Fitting a nanobody to a putative quinol monooxygenase

This site on the putative quinol monooxygenase of Mammaliicoccus sciuri posed a problem of mixed chemistry. Its helices and strands presented aromatic and aliphatic side chains alongside charged groups and exposed backbone. A binder had to cover the nonpolar surface while finding partners for any polar groups that it cut off from water.

The target sequence was: MVEKDYVYCTAIIKSTNKVDYDQLIDIFKELEKNTSEEEGCISFQVIPMLKEKGTIALWEVWKDKEAFYKHHSFSHTIRIAEQKLTEVIVFESSVKLEI

The starting nanobody was: QVQLQESGGGLVQAGGSLRLSCAASGGTDGIFAMAWFRQAPGKAREFAAGIRVVSGSTDYEDSVKGRFTISRDNAKNTMYLQMNSLKPEDTAVYYCAASDVPWYSADWKESNFDYWGKGTQVTVSS

The two are predicted to dock like this:
């Protein structure tokens, strides 16, 4: 069954305040655009939450584990990760590390 | 599940060096970060050094900066901690930890790490 292979991820992340919230949203919307063009990205949504809390929700659907893992190797992902702009409040996925 | 095994601990004189290893096995593809935490007797476990698996970027607790170097060999699924200029206050059990929480966390809080080794003792004598 094709849909059983999909990887679903959700996160709530919070600004580290290295940039203001509006700038953070602009950065993450650019990530959203670039990520949506990756092979195997079914959906990648950046959802601004309350500005005063500095939070963003992420909703992600990937074709498979390989697509999900490869997302983290693209230059558009790495460049943002290196700026250390956010902290994870909640992260959940439909997959677990193999035993 | 991911299994982590530390090695390389031991007794060393102040000013000496040790290299800790952490071998990871059991489906490591979803590991996005690895770290060393340490726990001195009677104290809480604290972050010492971390490495982000994909980018290779590293972070260090202030008291170990310049003395400790974390690295990773992707081919062997092994993380290392080179500890130089060791001090008695570095005495602790050192734990290898791994996280499947993706890249967008800038902090190294213990709650981001679900996979832990059993620890290896490092004792630094004066």

All structures and all changes in binding described here came from computation, not from experiment. Residues are numbered sequentially along each chain, without an antibody numbering scheme.

In the starting model, CDR3 supplied most of the interface. Binder residues V101 to Y104 lay against largely nonpolar surface, while Y104, S105, A106 and K109 made hydrogen bonds at target T86 or V88. In CDR1, F32 met target F68, Y69 and H72, and in CDR2, D59 formed a salt bridge with target K84. Each step made one or more replacements in the best binder so far, called the template, and was judged against it.

The first step, W103->P in CDR3, was predicted to be very harmful. The tryptophan had rested on target A81, and the variant could not be placed reliably. Proline removes a large ring and restricts the backbone, and either effect might have unsettled this version of the loop. The starting design remained the template.

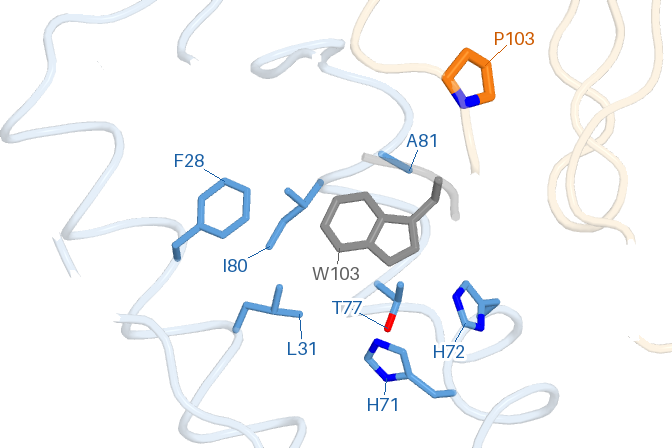
W103->P is overlaid on the earlier pose near target F28, L31, H72 and A81, with the old side chain gray, the new one orange and target residues blue. Dashes in these pictures mark polar contacts in a single prediction; the text goes by what most predictions agree on, which may be fewer bonds.

Next came D29->E/Y104->F, a pair predicted to be harmful. D29 in CDR1 had only grazed target Y69, whereas Y104 had contacted target A11, I13, L58 and V88 and hydrogen bonded through its backbone to T86. The variant had no dependable pose and was dropped. Losing the tyrosine hydroxyl may have mattered, but its effect could not be separated from that of the longer acid.

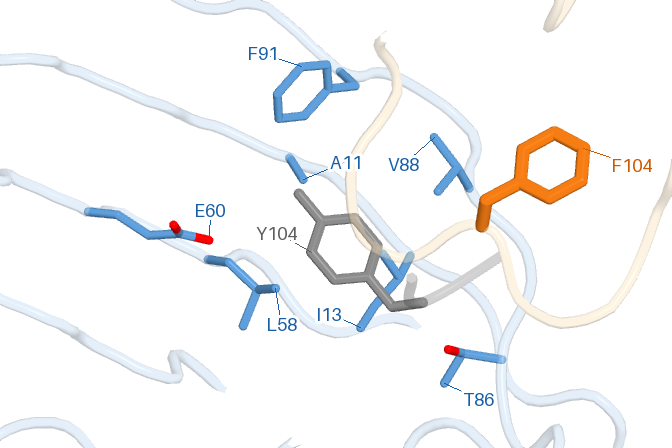
Y104->F is superimposed on the earlier pose among target A11, I13, L58, E60 and V88.

The replacement N112->L in CDR3 was predicted to be helpful. Asparagine had made no lasting contact, but leucine settled against target V88. A nonpolar side chain probably extended the cover that binder V101 and S105 already gave this valine. The variant became the template.

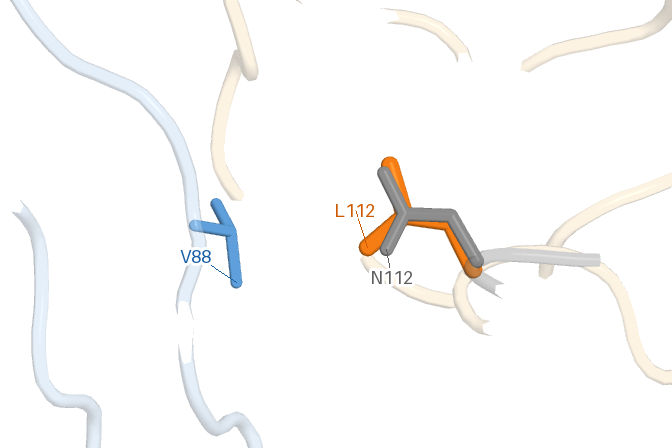
N112->L is shown beside target V88.

For V54->I/P102->F, the prediction was strongly harmful. V54 in CDR2 had touched target I78, and P102 had nestled against target F68, H72 and F91, with a backbone hydrogen bond to H72. No convincing complex emerged, and neither replacement was kept. Phenylalanine may have been too large for the space among those rings, although the isoleucine could also have contributed.

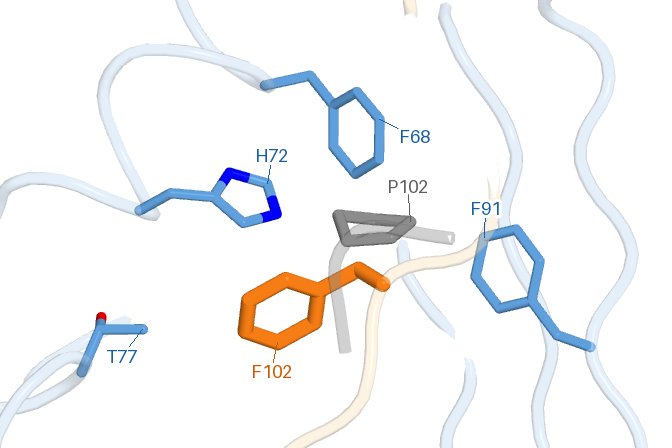
P102->F appears with target F68, H72, T77 and F91.

V101->M, tried alone, was predicted to be very harmful. Valine had fitted against the target strand residues V88 and F91, and with methionine the binder's position became uncertain. Both side chains are nonpolar, so the short, branched shape of valine was probably what suited this spot.

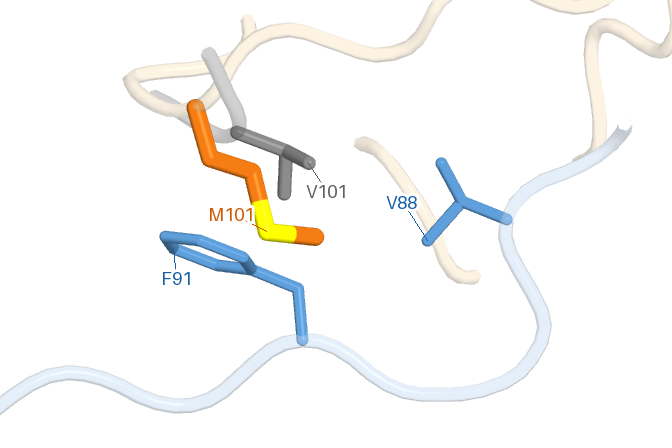
V101->M is laid onto the earlier pose next to target V88 and F91.

The step F32->Q/D107->R was predicted to be severely harmful. In this template F32 had leaned on target Y69 and H72, while D107 in CDR3 sat against the like-charged target E87. Arginine might have been expected to turn that repulsion into attraction, but no trustworthy pose was found. Loss of the aromatic contact may have outweighed any gain, or arginine itself may have fitted poorly.

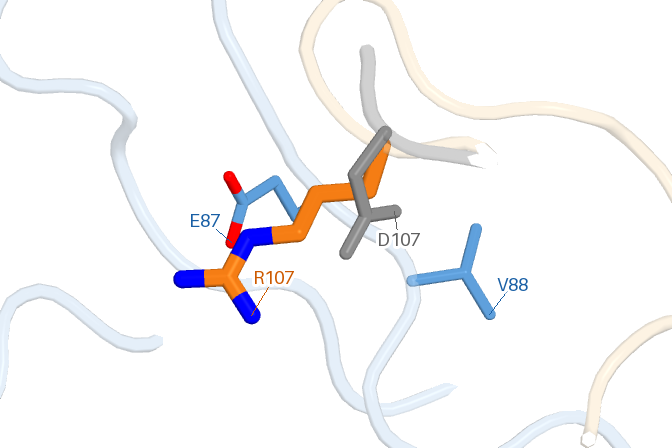
D107->R is overlaid on the earlier pose beside target E87 and V88.

Combining G30->I/W103->I also gave a very harmful prediction. G30 in CDR1 had brushed target Y69 and L97, and W103 by now lay against target F28, L31, L58 and H72. The variant found no clear placement. Isoleucine may have filled the tryptophan's space poorly, or restricted a backbone that needed glycine's freedom, and the pair did not distinguish these explanations.

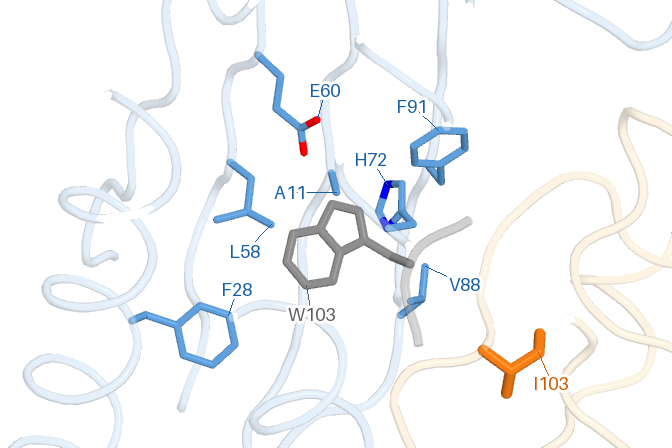
W103->I is set on the earlier pose among target F28, L58, H72 and F91.

L112->R was predicted to be highly harmful. Leucine had covered target V88, and the arginine variant could not be positioned with confidence. Of the residues tried here, nonpolar leucine fared better than either asparagine or arginine, which suggested that a long, charged group was unwelcome beside the valine. The template kept L112.

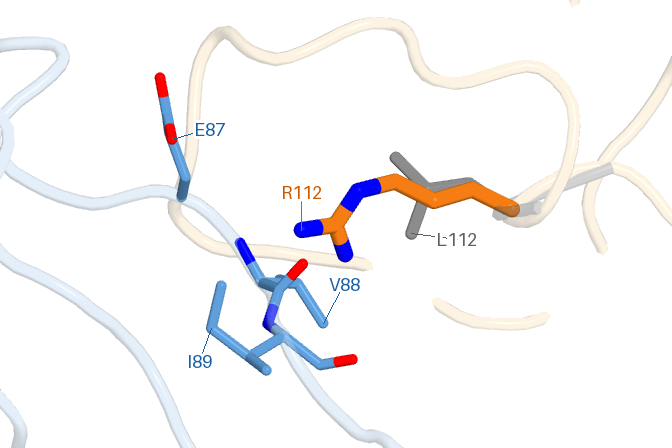
L112->R is superimposed on the earlier pose near target E87, V88 and I89.

The single replacement W103->L was predicted to be harmful. Leucine kept no stable contact where tryptophan had reached target F28, L31, L58 and H72. Binder Y104 gained a hydrogen bond to target H72, but binder S105 lost its bond to the target V88 backbone, and binder V2 and D100 parted from target L97. The smaller side chain apparently let the interface rearrange at a net cost, so it was not kept.

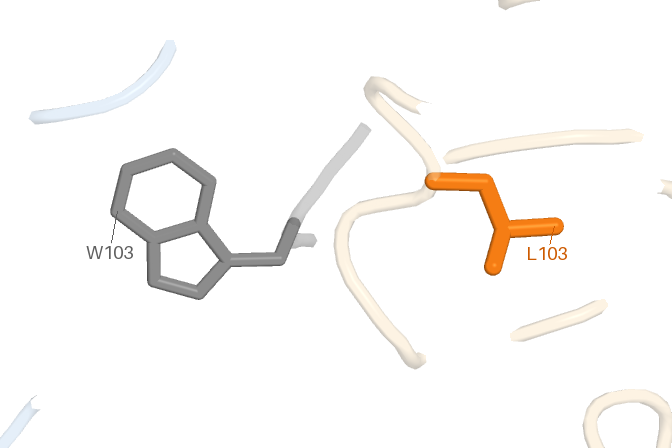
W103->L is shown with the old binder laid onto the new pose and no target residue near enough to draw.

K109->R in CDR3 was predicted to be harmless, leaving binding essentially unchanged. Arginine preserved lysine's hydrogen bond to the backbone of target V88, although binder S105 stopped touching target E87. Either positively charged donor seemed able to serve, and the template retained lysine.

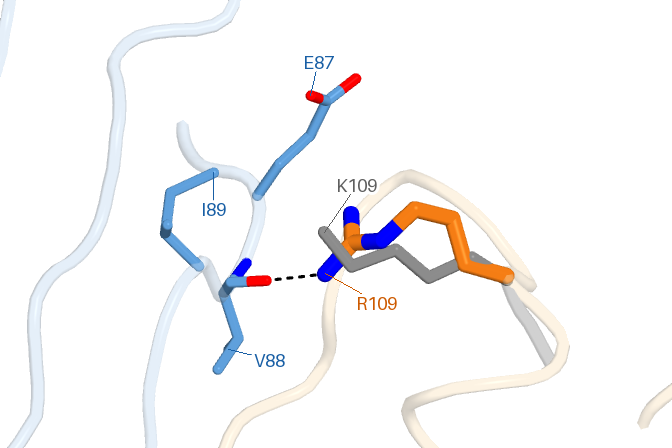
K109->R appears alongside target E87, V88 and I89.

With V101->W, the predicted effect was very harmful. Valine's contacts with target V88 and F91 gave way to an unresolved pose. Taken with the methionine result, this suggested a confined space in which extra nonpolar bulk could not be accommodated.

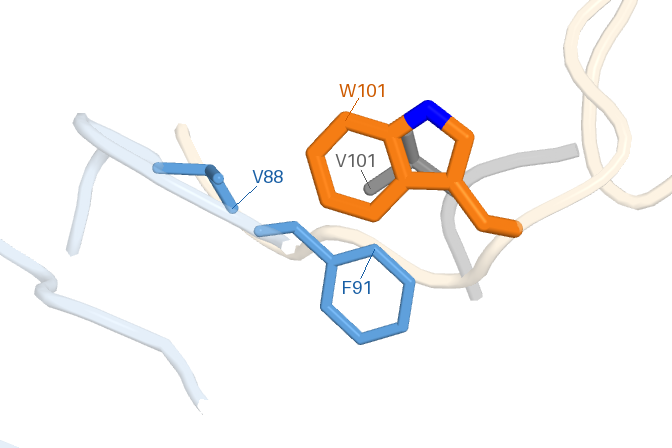
V101->W is overlaid on the earlier pose against target V88 and F91.

The step S105->T was predicted to be harmful. Threonine still touched target E87 and V88 but lacked serine's hydrogen bond to the V88 backbone, and binder Q1 lost contact with target I99. The added methyl group may have turned the hydroxyl away from its partner, since hydrogen bonds depend on direction as well as distance. Serine stayed.

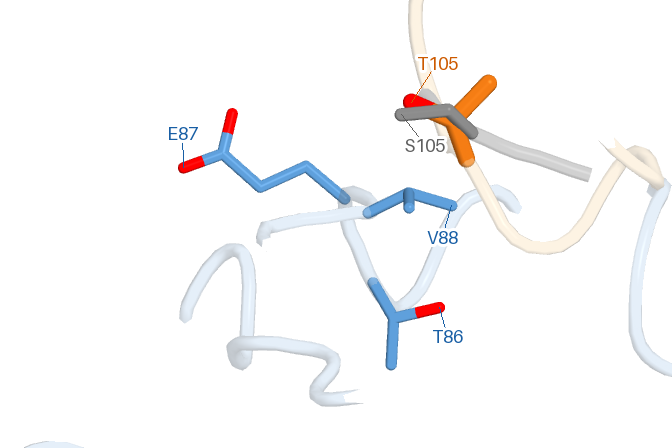
S105->T is shown with target T86, E87 and V88.

In CDR1, A33->S was predicted to be helpful. Neither residue made a persistent contact with the target, and the only other change noted was that binder D100 no longer rested on target L97. The contacts did not explain the gain. S33 joined L112 in the template.

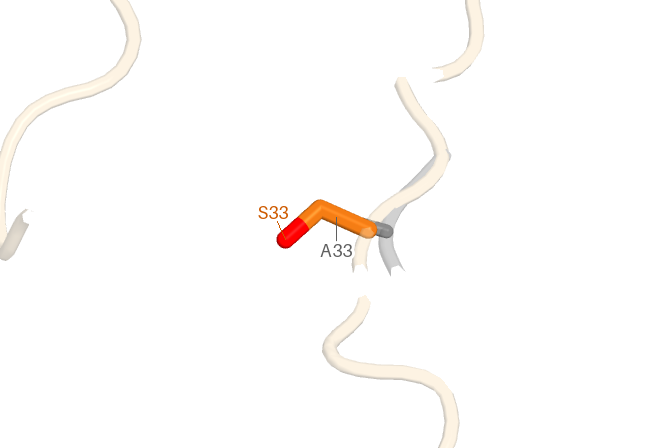
A33->S is shown with no target residue close enough to draw.

W103->P was then tried on this template, and this time it was predicted to be helpful. Tryptophan had occupied a helical patch formed by target F28, L31, H72, T77, I80 and A81. Proline touched only H72, which binder Y104 now reached as well. The template differed from that of the first step only by L112 and S33, so these may have stabilized an arrangement that could profit from proline's rigidity. P103 was carried forward, showing that a replacement's value could depend on the surrounding sequence.

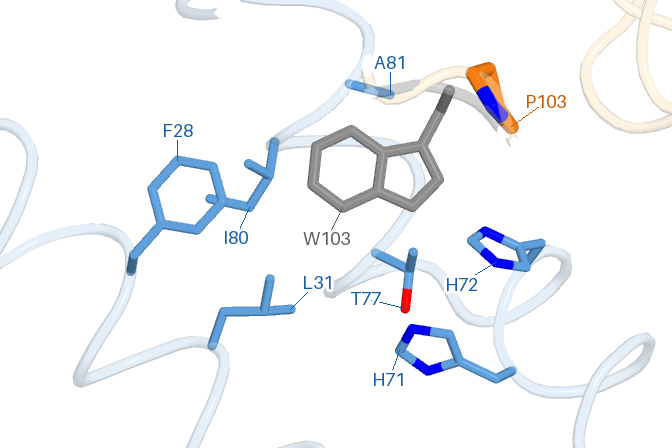
W103->P appears among target F28, L31, H72, T77, I80 and A81.

The pair D100->L/Y104->F in CDR3 was predicted to be helpful and entered the template. D100 had only skimmed target F91 and L97, whereas leucine lay against target K96. Y104 had contacted target A11, L58, H72 and V88 and hydrogen bonded to E60. Phenylalanine instead occupied the helical patch vacated by W103, while keeping the backbone bond to target T86. That vacancy might explain why F104 fared differently from its earlier appearance, but its partner replacement also differed, and neither L100 nor F104 could be credited alone.

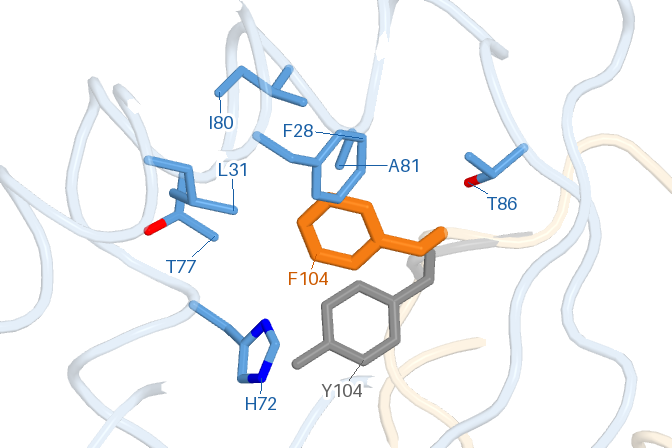
Y104->F is shown among target F28, L31, H72, T77, I80, A81 and T86.

P102->A/F104->Y was predicted to be very harmful. P102 had fitted against target F68, H72 and F91, and F104 had filled the helical patch, but the variant had no reliable pose. Alanine may have loosened the loop, or the restored hydroxyl may have suited the largely nonpolar patch poorly. Neither replacement was kept.

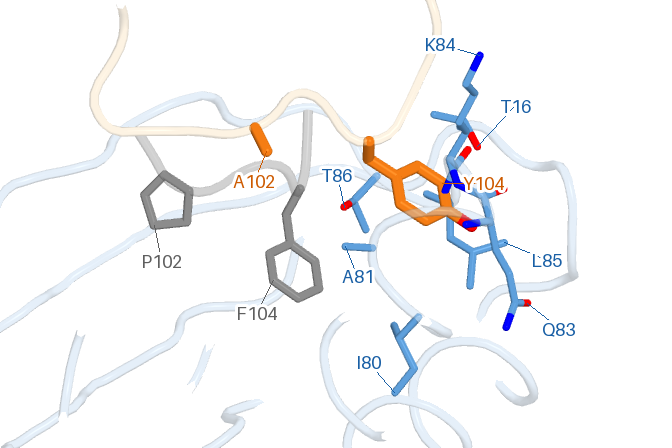
P102->A/F104->Y is laid onto the earlier pose near target T16, I80, A81, K84 and T86.

The best design overall carried A33->S/D100->L/W103->P/Y104->F/N112->L. It was predicted to bind far better than the starting nanobody, and its interface was modelled with confidence.

Its sequence was: QVQLQESGGGLVQAGGSLRLSCAASGGTDGIFSMAWFRQAPGKAREFAAGIRVVSGSTDYEDSVKGRFTISRDNAKNTMYLQMNSLKPEDTAVYYCAASLVPPFSADWKESLFDYWGKGTQVTVSS

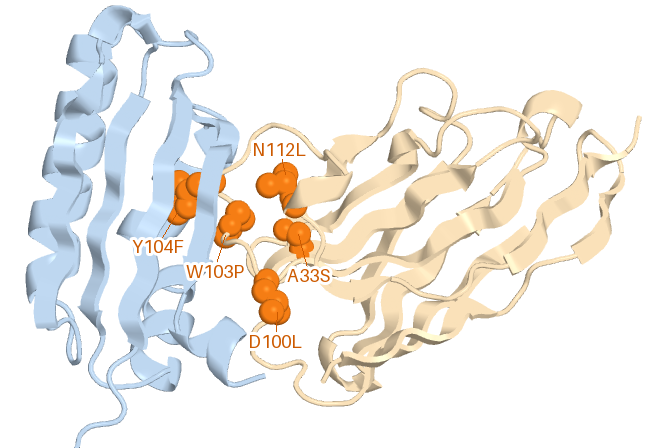
The whole final complex is shown with the target pale blue, the binder pale orange and the side chains that differ from the start as orange spheres.

The predictions favored a binder whose CDR3 supplied closely fitted nonpolar side chains. This meant a compact valine at 101 against target V88 and F91, proline at 102 among target F68, H72 and F91, and leucine at 112 over target V88. An aromatic ring suited the helical patch around target F28, L31 and I80, and the favored arrangement used F104 there, together with P103 and with L100 on target K96. Serine at 33 was favored without an evident contact.

Polar contacts surrounded this core. Binder F104 and A106 bonded through their backbones to target T86, and the small hydroxyl side chain of S105 reached the backbone of target V88. In the final model, binder S55 and S57 hydrogen bonded to target E82, binder D59 and D114 formed salt bridges with target K84 and K96 respectively, and binder F32 lay on target F68 and H72, though none of these outer contacts was tested alone. The predictions disfavored larger residues at 101, threonine at 105, arginine at 112, leucine at 103, and the pairs that removed F32 or P102. They favored proline at 103 only once L112 and S33 were in place.